The target is a type I restriction modification DNA specificity domain-containing protein from Bacteroidales.

Target sequence: MSEIELPFEIPSSWSLARLNAVCQLTDGLKATGKQCLLDAKYLRGKSSGTIVEQGKLVYKGDNIVLVDGENSGEVFIVPQDGYMGSTFKQLWISSSMYEPYILAFIQFYKETLRNSKKGAAIPHLNKELFYGLIIGIPPFQEQKRIVQKIELSAQLLK

Starting nanobody binder, numbered sequentially along its chain: QVQLQESGGGLVQAGGSLRLSCAASGRNPFFLFMGWYRQAPGKERELVATITILDDTKYADSVRGRFTIARDNAKNTVYLQMNSLNPEDTAVYYCNALLGFAASPDGLDYWGQGTQVTVSS

Here is the predicted structure of the unmutated complex.
């Protein structure tokens, strides 16, 4: 029995997968020692930062996703080693994927993924939806071209 | 929520031509994959043509060489140019889209309401 059945055909060079096959939301590794706290205010340039003595360590270049608050679903590229804030999860992306393709996917679905249930006061990232979304996986070079086309189309949209 | 609206159907004599349109509306109506399907009375819905965001196309054997699918990203519209029509092409034509990067959170695909094409002999 197929896990994913479609009422239409997709290109033979494409595959379909649940998002959890190609990326994961993880907790960073707990560590001790002085590091800058990389919370949302700091990462947006709205605070000078705070040194704390322990936390979940992330490294320059890592991807982190805001999972709580008004801007849930926003992805940051870590600018320096430090402890990620409590409102983040680390985003692991399979090396088989073109990272900007996954980031564009998340950005495109950001509003849908940031879903406060009716009556909830604070938005949060819907992790069940995140892992369950079906993503089309073209060959790596097509992923690059798709990202380029999306960027060009965004310039044409007003 | 994305909506798809077909237009351009109608009555045409055998050998004639029609051009169907499917306009996508809504927030950020990017579609990676769109297709045209048709359903004649008493038959199952069948694929006619598909196009990807990279303009790769595929056609059912019954329409290859007669139909052309194309897209206009500036208008968020996909077209089906149908030439050399015959009575066997009579059906309700539906457009279908896989919006964004794959299936939407509300389902695997979006469908329009359909537009009737009738080819008289």
């Amino acid at each position: 029995m197929s896990e994913i059945e479609l009422p239409f055909e997709i290109p033979s060079s494409w595959s379909l997968a649940r998002l959890n096959a190609v990326c994961q939301l993880t907790d960073g590794l707990k560590a001790t020692g002085k590091q800058c706290l990389l919370d949302a205010k700091y990462l947006r340039g709205k605070s000078s930062g705070t040194i704390v003595e322990q936390g979940k360590l992330v490294y320059k270049g890592d991807n982190i996703v805001l999972v709580d608050g008004e801007n849930s679903g926003e992805v940051f590229i870590v600018p320096q080693d430090g402890y990620m804030g409590s409102t983040f999860k680390q985003l692991w992306i399979s090396s088989s994927m073109y990272e900007p393709y996954i980031l564009a996917f998340i950005q495109f679905y950001k509003e849908t993924l940031r879903n406060s249930k009716k009556g909830a006061a604070i938005p949060h990232l819907n992790k069940e939806l995140f892992y369950g979304l079906i993503i089309g996986i073209p060959p790596f070079q097509e992923q690059k071209r798709i990202v380029q086309k999306i960027e060009l189309s965004a310039q044409l949209l007003k | 929520q994305v909506q798809l609206q077909e237009s351009g159907g109608g009555l045409v004599q055998a050998g004639g031509s029609l051009r169907l349109s499917c306009a996508a509306s809504g927030r950020n109506p990017f579609f990676l994959f769109m297709g045209w399907y048709r359903q004649a009375p008493g038959k199952e819905r069948e694929l006619v043509a598909t196009i990807t965001i990279l303009d790769d196309t595929k056609y059912a054997d019954s329409v290859r060489g007669r139909f052309t699918i194309a897209r206009d990203n500036a208008k968020n519209t996909v077209y089906l140019q149908m030439n050399s029509l015959n009575p066997e092409d009579t059906a309700v034509y539906y457009c279908n889209a896989l919006l964004g990067f794959a299936a939407s959170p509300d389902g695997l695909d979006y469908w329009g309401q359909g537009t009737q094409v009738t080819v008289s002999s």

Every structure and outcome here is a computed prediction, untested by experiment.

The first trial makes Asn28Phe, Phe30Ile and Phe33Ile in the binder's CDR1, and Asp109Gly in CDR3. Asn28 and Phe30 touch target Phe108, Phe33 covers target Phe8, Ile10 and Pro11, and Asp109 meets target Phe8. Is this variant predicted to bind worse than the starting design? No, far better, and it becomes the reference, the design to beat. Phe28 keeps target Phe108, Ile30 moves to target Ile150 and Ser153, and Ile33 meets target Ile10 and Trp14. Gly109 only grazes target Phe8. Removing a charge beside that ring may help, though no edit can be credited alone.

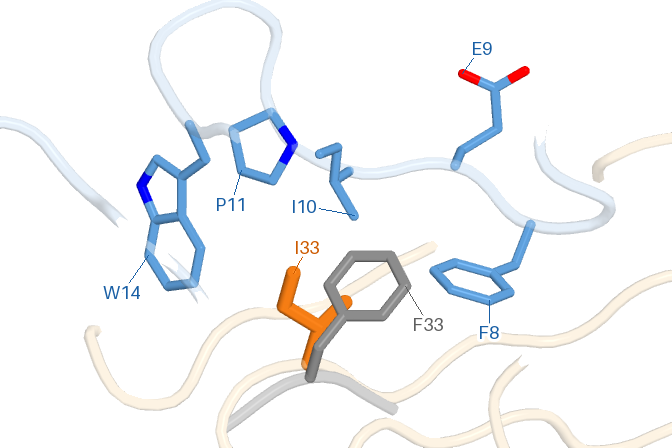
Phe33Ile beside target Phe8, Ile10, Pro11 and Trp14, with the old side chain gray, the new one orange and target residues blue. The close-ups each come from a single predicted structure, whose polar contacts are dashed; only those that persist from model to model count as bonds in the text.

Next come Leu54Pro in CDR2, and Phe101Trp and Gly107Gln in CDR3. Leu54 lies against target Glu142, Arg145 and Ile146, while Gly107 skims target Leu6 and Phe8. Phe101 nestles among target Tyr101, Ala104, Phe105, Phe108, Ile146 and Ile150, its backbone hydrogen-bonded to target Gly136. Do these edits bring stronger predicted binding? No, it weakens greatly, and no reliable pose emerges. Tryptophan may overfill the pocket, or proline may distort CDR2.

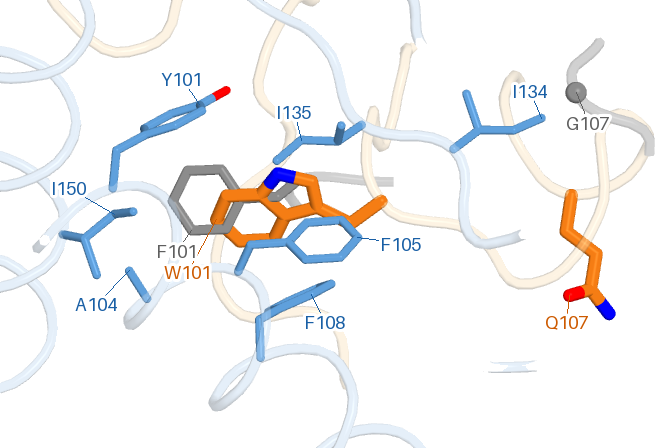
Phe101Trp and Gly107Gln, with target Tyr101, Phe105, Phe108 and Ile134.

Now take Leu32Asp, Phe101Met and Ala102Val. Leu32 rests on target Trp14, Phe101 fills its hydrophobic pocket, and Ala102 touches target Phe105. Would you expect a gain or a loss for binding? Seemingly a large loss. Met101 keeps the backbone bond but gives up target Phe108 and Ile146, and Val102 turns to target Ile134. Asp32 stays against target Trp14, where shielding a charge from water is probably costly.

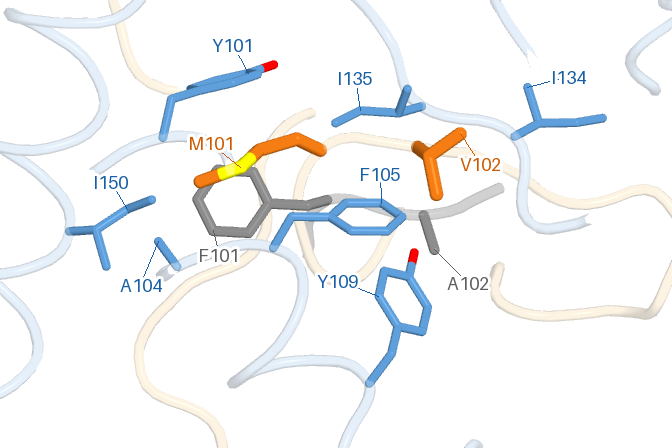
Phe101Met and Ala102Val, with target Tyr101, Phe105, Tyr109 and Ile134.

What of Ile30Val and Leu54Val? Ile30 touches target Ile150 and Ser153, and Leu54 spans target Glu142, Arg145 and Ile146. Is the variant likely to gain or lose affinity? It is predicted to lose a great deal. Val30 meets target Phe108 and Ile150, while Val54 no longer reaches target Glu142. That shorter reach may matter, but with new backbone bonds to target Tyr109 also appearing, the contacts hardly explain so large a loss.

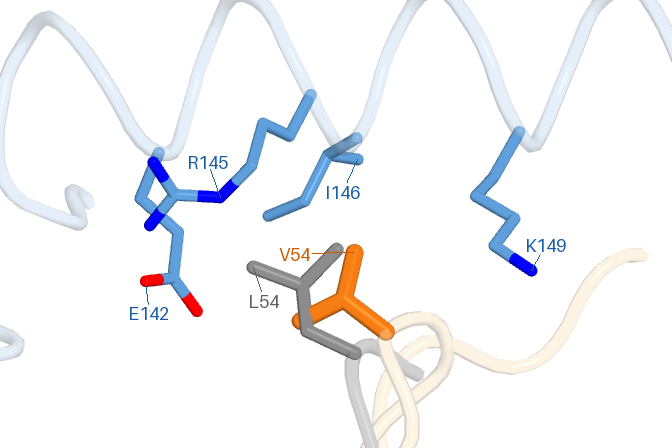
Leu54Val beside target Glu142, Arg145, Ile146 and Lys149.

Consider Ile33Trp and Gly109Trp. Ile33 sits against target Ile10 and Trp14, and Gly109 brushes target Phe8. Could these give a tighter modelled hold? No, a much looser one, with no dependable placement of the binder. There may be too little room for the bulky rings along this target loop.

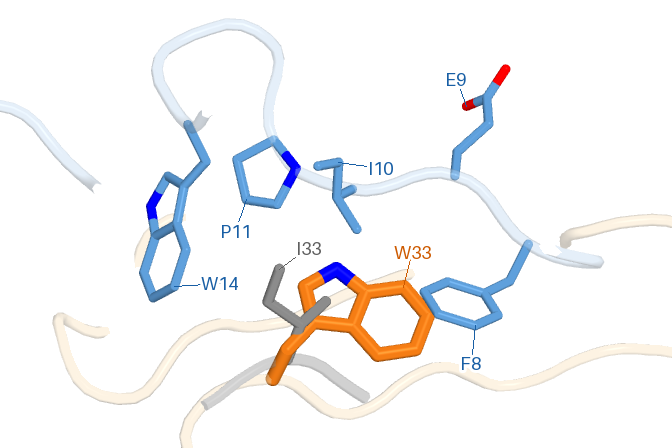
Ile33Trp beside target Phe8, Ile10, Pro11 and Trp14.

The next trial combines Pro29Phe, Leu32Pro, Thr52Asn and Lys58Ile. In that order, the old residues touch target Leu157, rest on target Trp14, meet target Pro11 and Trp14, and form a salt bridge with target Glu9. Is the variant predicted to bind worse than the reference? Yes, far worse, and its pose is uncertain. Isoleucine cannot keep the salt bridge, and moving a proline may reshape CDR1.

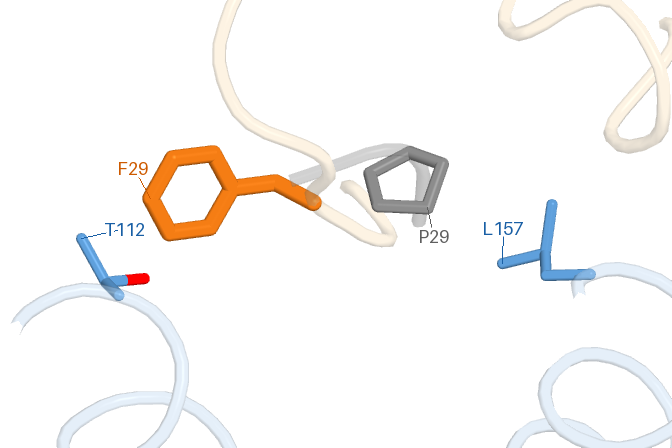
Pro29Phe, laid onto the earlier design's pose, with target Thr112 and Leu157.

Suppose we make Leu54Met, Phe101Tyr and Ser104Leu. Leu54 leans on the target helix around Arg145, Phe101 occupies its pocket, and Ser104 grazes target Ile134. Does stronger predicted binding result? No, binding weakens. Tyr101 of the binder leaves the pocket for target Tyr109 and Leu133, and its backbone bonds to target Ile134. Met54 loses target Glu142, and Leu104 finds no lasting partner. The added hydroxyl may suit the greasy pocket poorly.

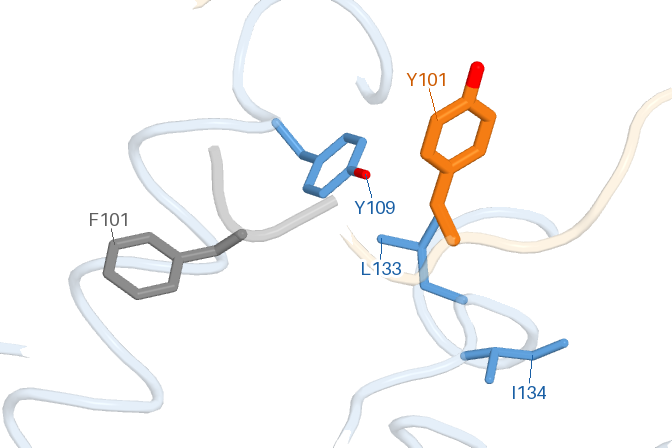
Phe101Tyr, with the old binder laid onto the new pose, beside target Tyr109, Leu133 and Ile134.

Then come Phe28Trp and Phe101Arg, replacing a ring that touches target Phe108 and the ring in the pocket. In your view, is this a predicted gain or loss for binding? Seemingly a loss. The binder shifts, Trp28 only brushes target Phe108, and Arg101 ends up near target Arg18. Vacating the pocket and bringing positive charges together probably both hurt.

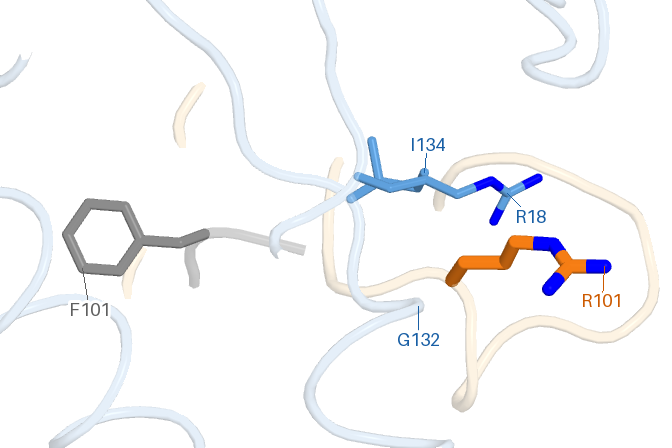
Phe101Arg, with the old binder laid onto the new pose, beside target Arg18, Gly132 and Ile134.

How about Ile30Leu, Thr52Ile and Gly109Phe? Ile30 contacts target Ile150 and Ser153, Thr52 meets target Pro11 and Trp14, and Gly109 skims target Phe8. Is affinity likely to rise or fall? It is predicted to fall sharply, leaving no trustworthy pose to inspect. Extra bulk at binder position 52 or 109 may crowd the interface.

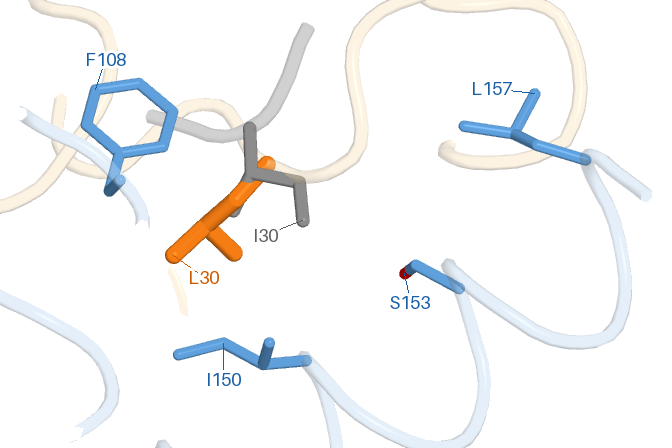
Ile30Leu beside target Phe108, Ile150, Ser153 and Leu157.

Turn to Pro29Tyr, Thr50Asp, Thr52Ile and Ile53Leu. Pro29 touches target Leu157, Thr50 grazes target Glu9, Thr52 meets target Pro11 and Trp14, and Ile53 rests on target Ile146 and Lys149. Could the predicted hold tighten? No, it loosens greatly, and the binder cannot be placed with confidence. Asp50 might repel target Glu9, and Thr52Ile is again a suspect.

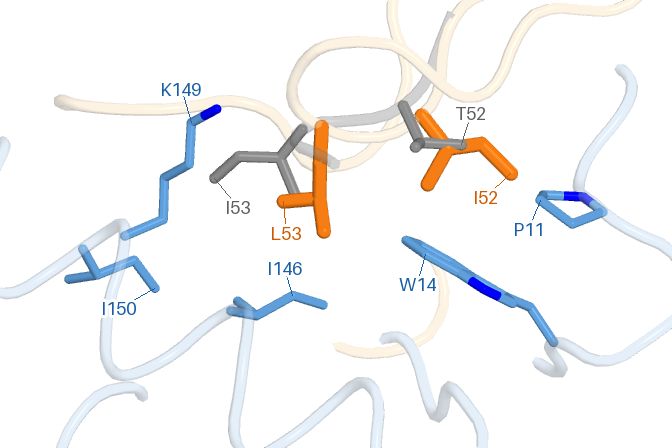
Ile53Leu and Thr52Ile, laid onto the earlier design's pose, with target Pro11, Trp14, Ile146 and Lys149.

Now try Lys58Arg and Leu98Gly. Lys58 pairs with target Glu9, and Leu98, in CDR3, lies against target Phe8. Is this variant predicted to bind worse? No, better, and it becomes the reference with both edits. Arg58 keeps the salt bridge, while Gly98 makes little contact. The pose shifts: binder Ile33 loses target Ile10 and Trp14, but binder Leu99 gains target Phe8, Trp14 and Leu16. Removing a side chain may let its neighbour settle into this hydrophobic patch.

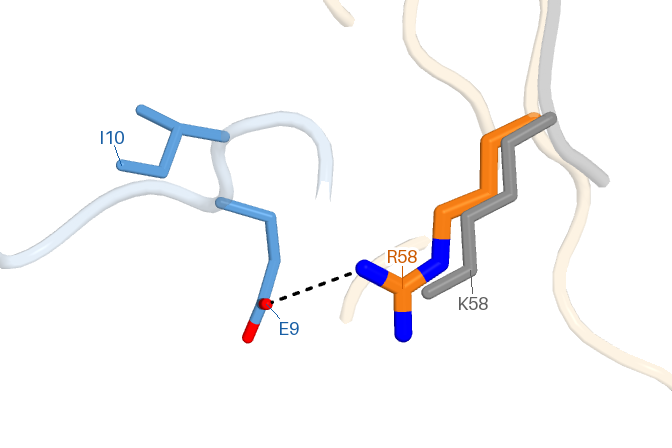
Lys58Arg beside target Glu9 and Ile10.

We move to Pro29Val, Ile30Val and Asp106Ser. In the reference, Pro29 has no steady partner, Ile30 touches target Phe108 and Ile150, and Asp106 skims target Ile134. Do these edits strengthen predicted binding? Yes, and all are carried into a new reference. Val29 brushes target Phe108 and Gln155, while Val30 and Ser106 keep their predecessors' contacts. Binder Phe28 gains target Glu111, and binder Ala102 gains target Phe105. Freeing CDR1 of proline, or shedding a charge near a hydrophobic residue, may help. Ile30Val has now appeared in both a loss and a gain, so its own effect is unclear.

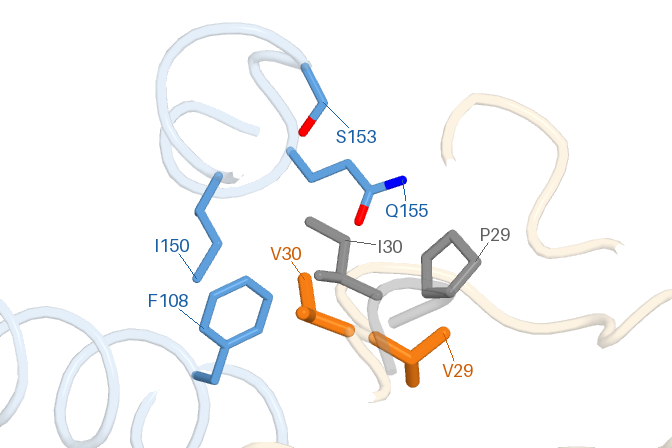
Ile30Val and Pro29Val, with target Phe108, Ile150, Ser153 and Gln155.

What about Phe28Asn, Val29Pro and Ile33Phe, which restore starting residues, together with Ala103Ser? Phe28 lies against target Glu111 and Lys158, Val29 brushes target Phe108 and Gln155, Ile33 touches target Ile10, and Ala103 has no regular contact. Would you predict a gain or a loss for binding? Seemingly a heavy loss. Asn28 merely grazes target Leu157. Phe33 spreads over target Phe8, Ile10, Pro11 and Trp14, but the pose shifts and binder Leu99 loses target Trp14 and Leu16. The ring may gain its contacts at the expense of more useful ones.

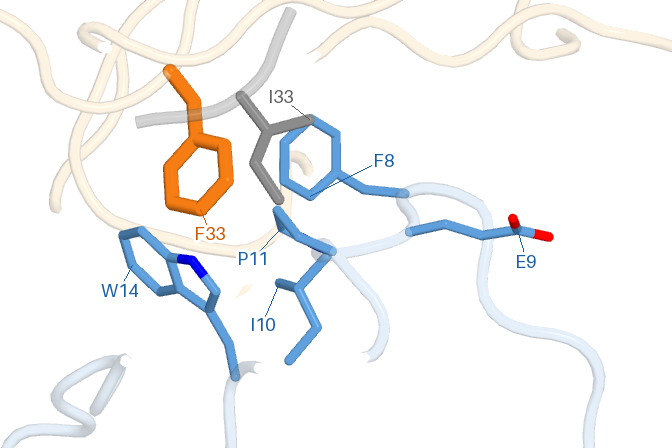
Ile33Phe beside target Phe8, Ile10, Pro11 and Trp14.

Another trial joins Leu54Gly, Leu99Thr, Leu108Pro and Gly109Gln. Leu54 spans target Glu142, Arg145 and Ile146, and Leu99 meets target Phe8, Trp14, Leu16 and Gly136. Leu108 skims target Glu5 through Phe8, and Gly109 grazes that same Phe8. Is the variant likely to gain or lose affinity? It is predicted to lose much, and no convincing pose remains. Stripping hydrophobic bulk from binder positions 54 and 99 plausibly weakens separate anchors at once.

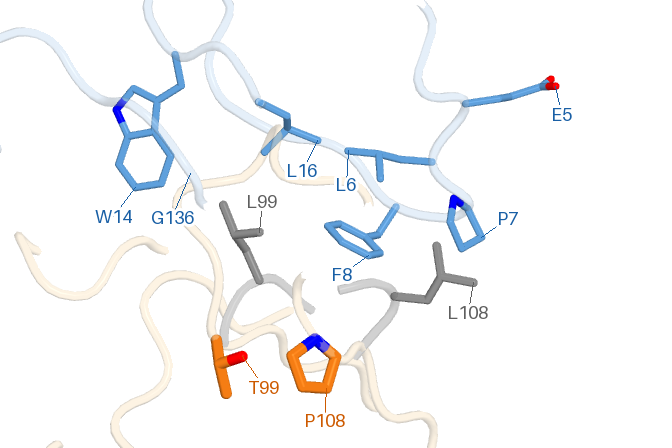
Leu99Thr and Leu108Pro, laid onto the earlier design's pose, with target Leu6, Phe8, Trp14 and Leu16.

Take Ile33Val and Arg58Asn. Ile33 touches target Ile10, and Arg58 forms the salt bridge to target Glu9. Could these tighten the modelled hold? No, it becomes far looser. Val33 has no stable contact, Asn58 scarcely reaches target Glu9, and the binder shifts, pulling its Ala102 off target Phe105 and Tyr109. The shorter side chains probably let go of the target loop.

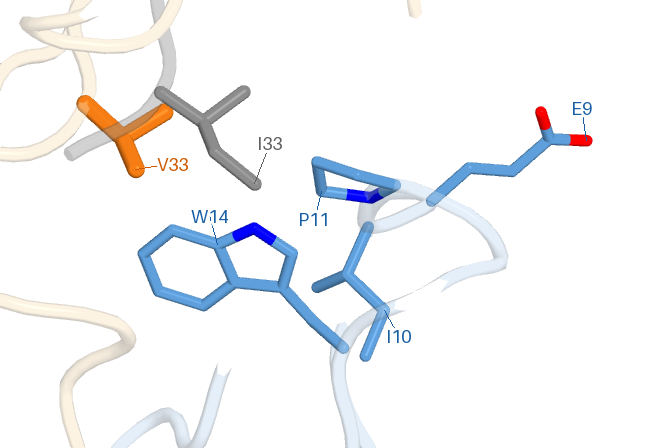
Ile33Val beside target Glu9, Ile10, Pro11 and Trp14.

The best design overall carries Asn28Phe, Pro29Val, Phe30Val, Phe33Ile, Lys58Arg, Leu98Gly, Asp106Ser and Asp109Gly. It is predicted to bind far better than the start, with a confidently modelled interface.

Final sequence: QVQLQESGGGLVQAGGSLRLSCAASGRFVVFLIMGWYRQAPGKERELVATITILDDTRYADSVRGRFTIARDNAKNTVYLQMNSLNPEDTAVYYCNAGLGFAASPSGLGYWGQGTQVTVSS

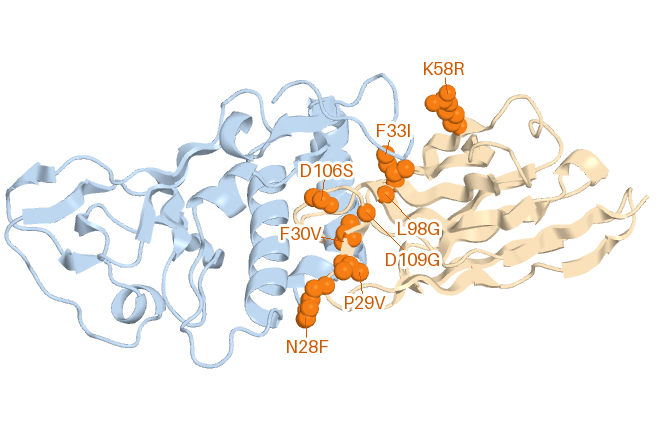
The whole final complex, with the target pale blue, the binder pale orange and side chains that differ from the start as orange spheres.

So what does this target want? The predictions favor hydrophobic anchors of the right size: binder Phe101 among target Tyr101, Ala104, Phe105, Phe108 and Ile150, binder Leu99 against target Phe8, Trp14 and Leu16, and binder Leu54 along the helix at target Ile146. In CDR1 they favor phenylalanine at 28, a branched aliphatic side chain at 30, and Leu32 and Ile33 facing target Trp14 and Ile10. Salt bridges join binder Arg58 to target Glu9 and binder Asp55 to target Lys149, though Asp55 is never varied.

Because edits always come in groups, the warnings are inferences. The predictions favor keeping Thr52 and the glycines at 98 and 109, and they disfavor replacing Phe101 or Leu54, putting large rings at 33, burying charge against hydrophobic patches, and removing the positive charge at 58.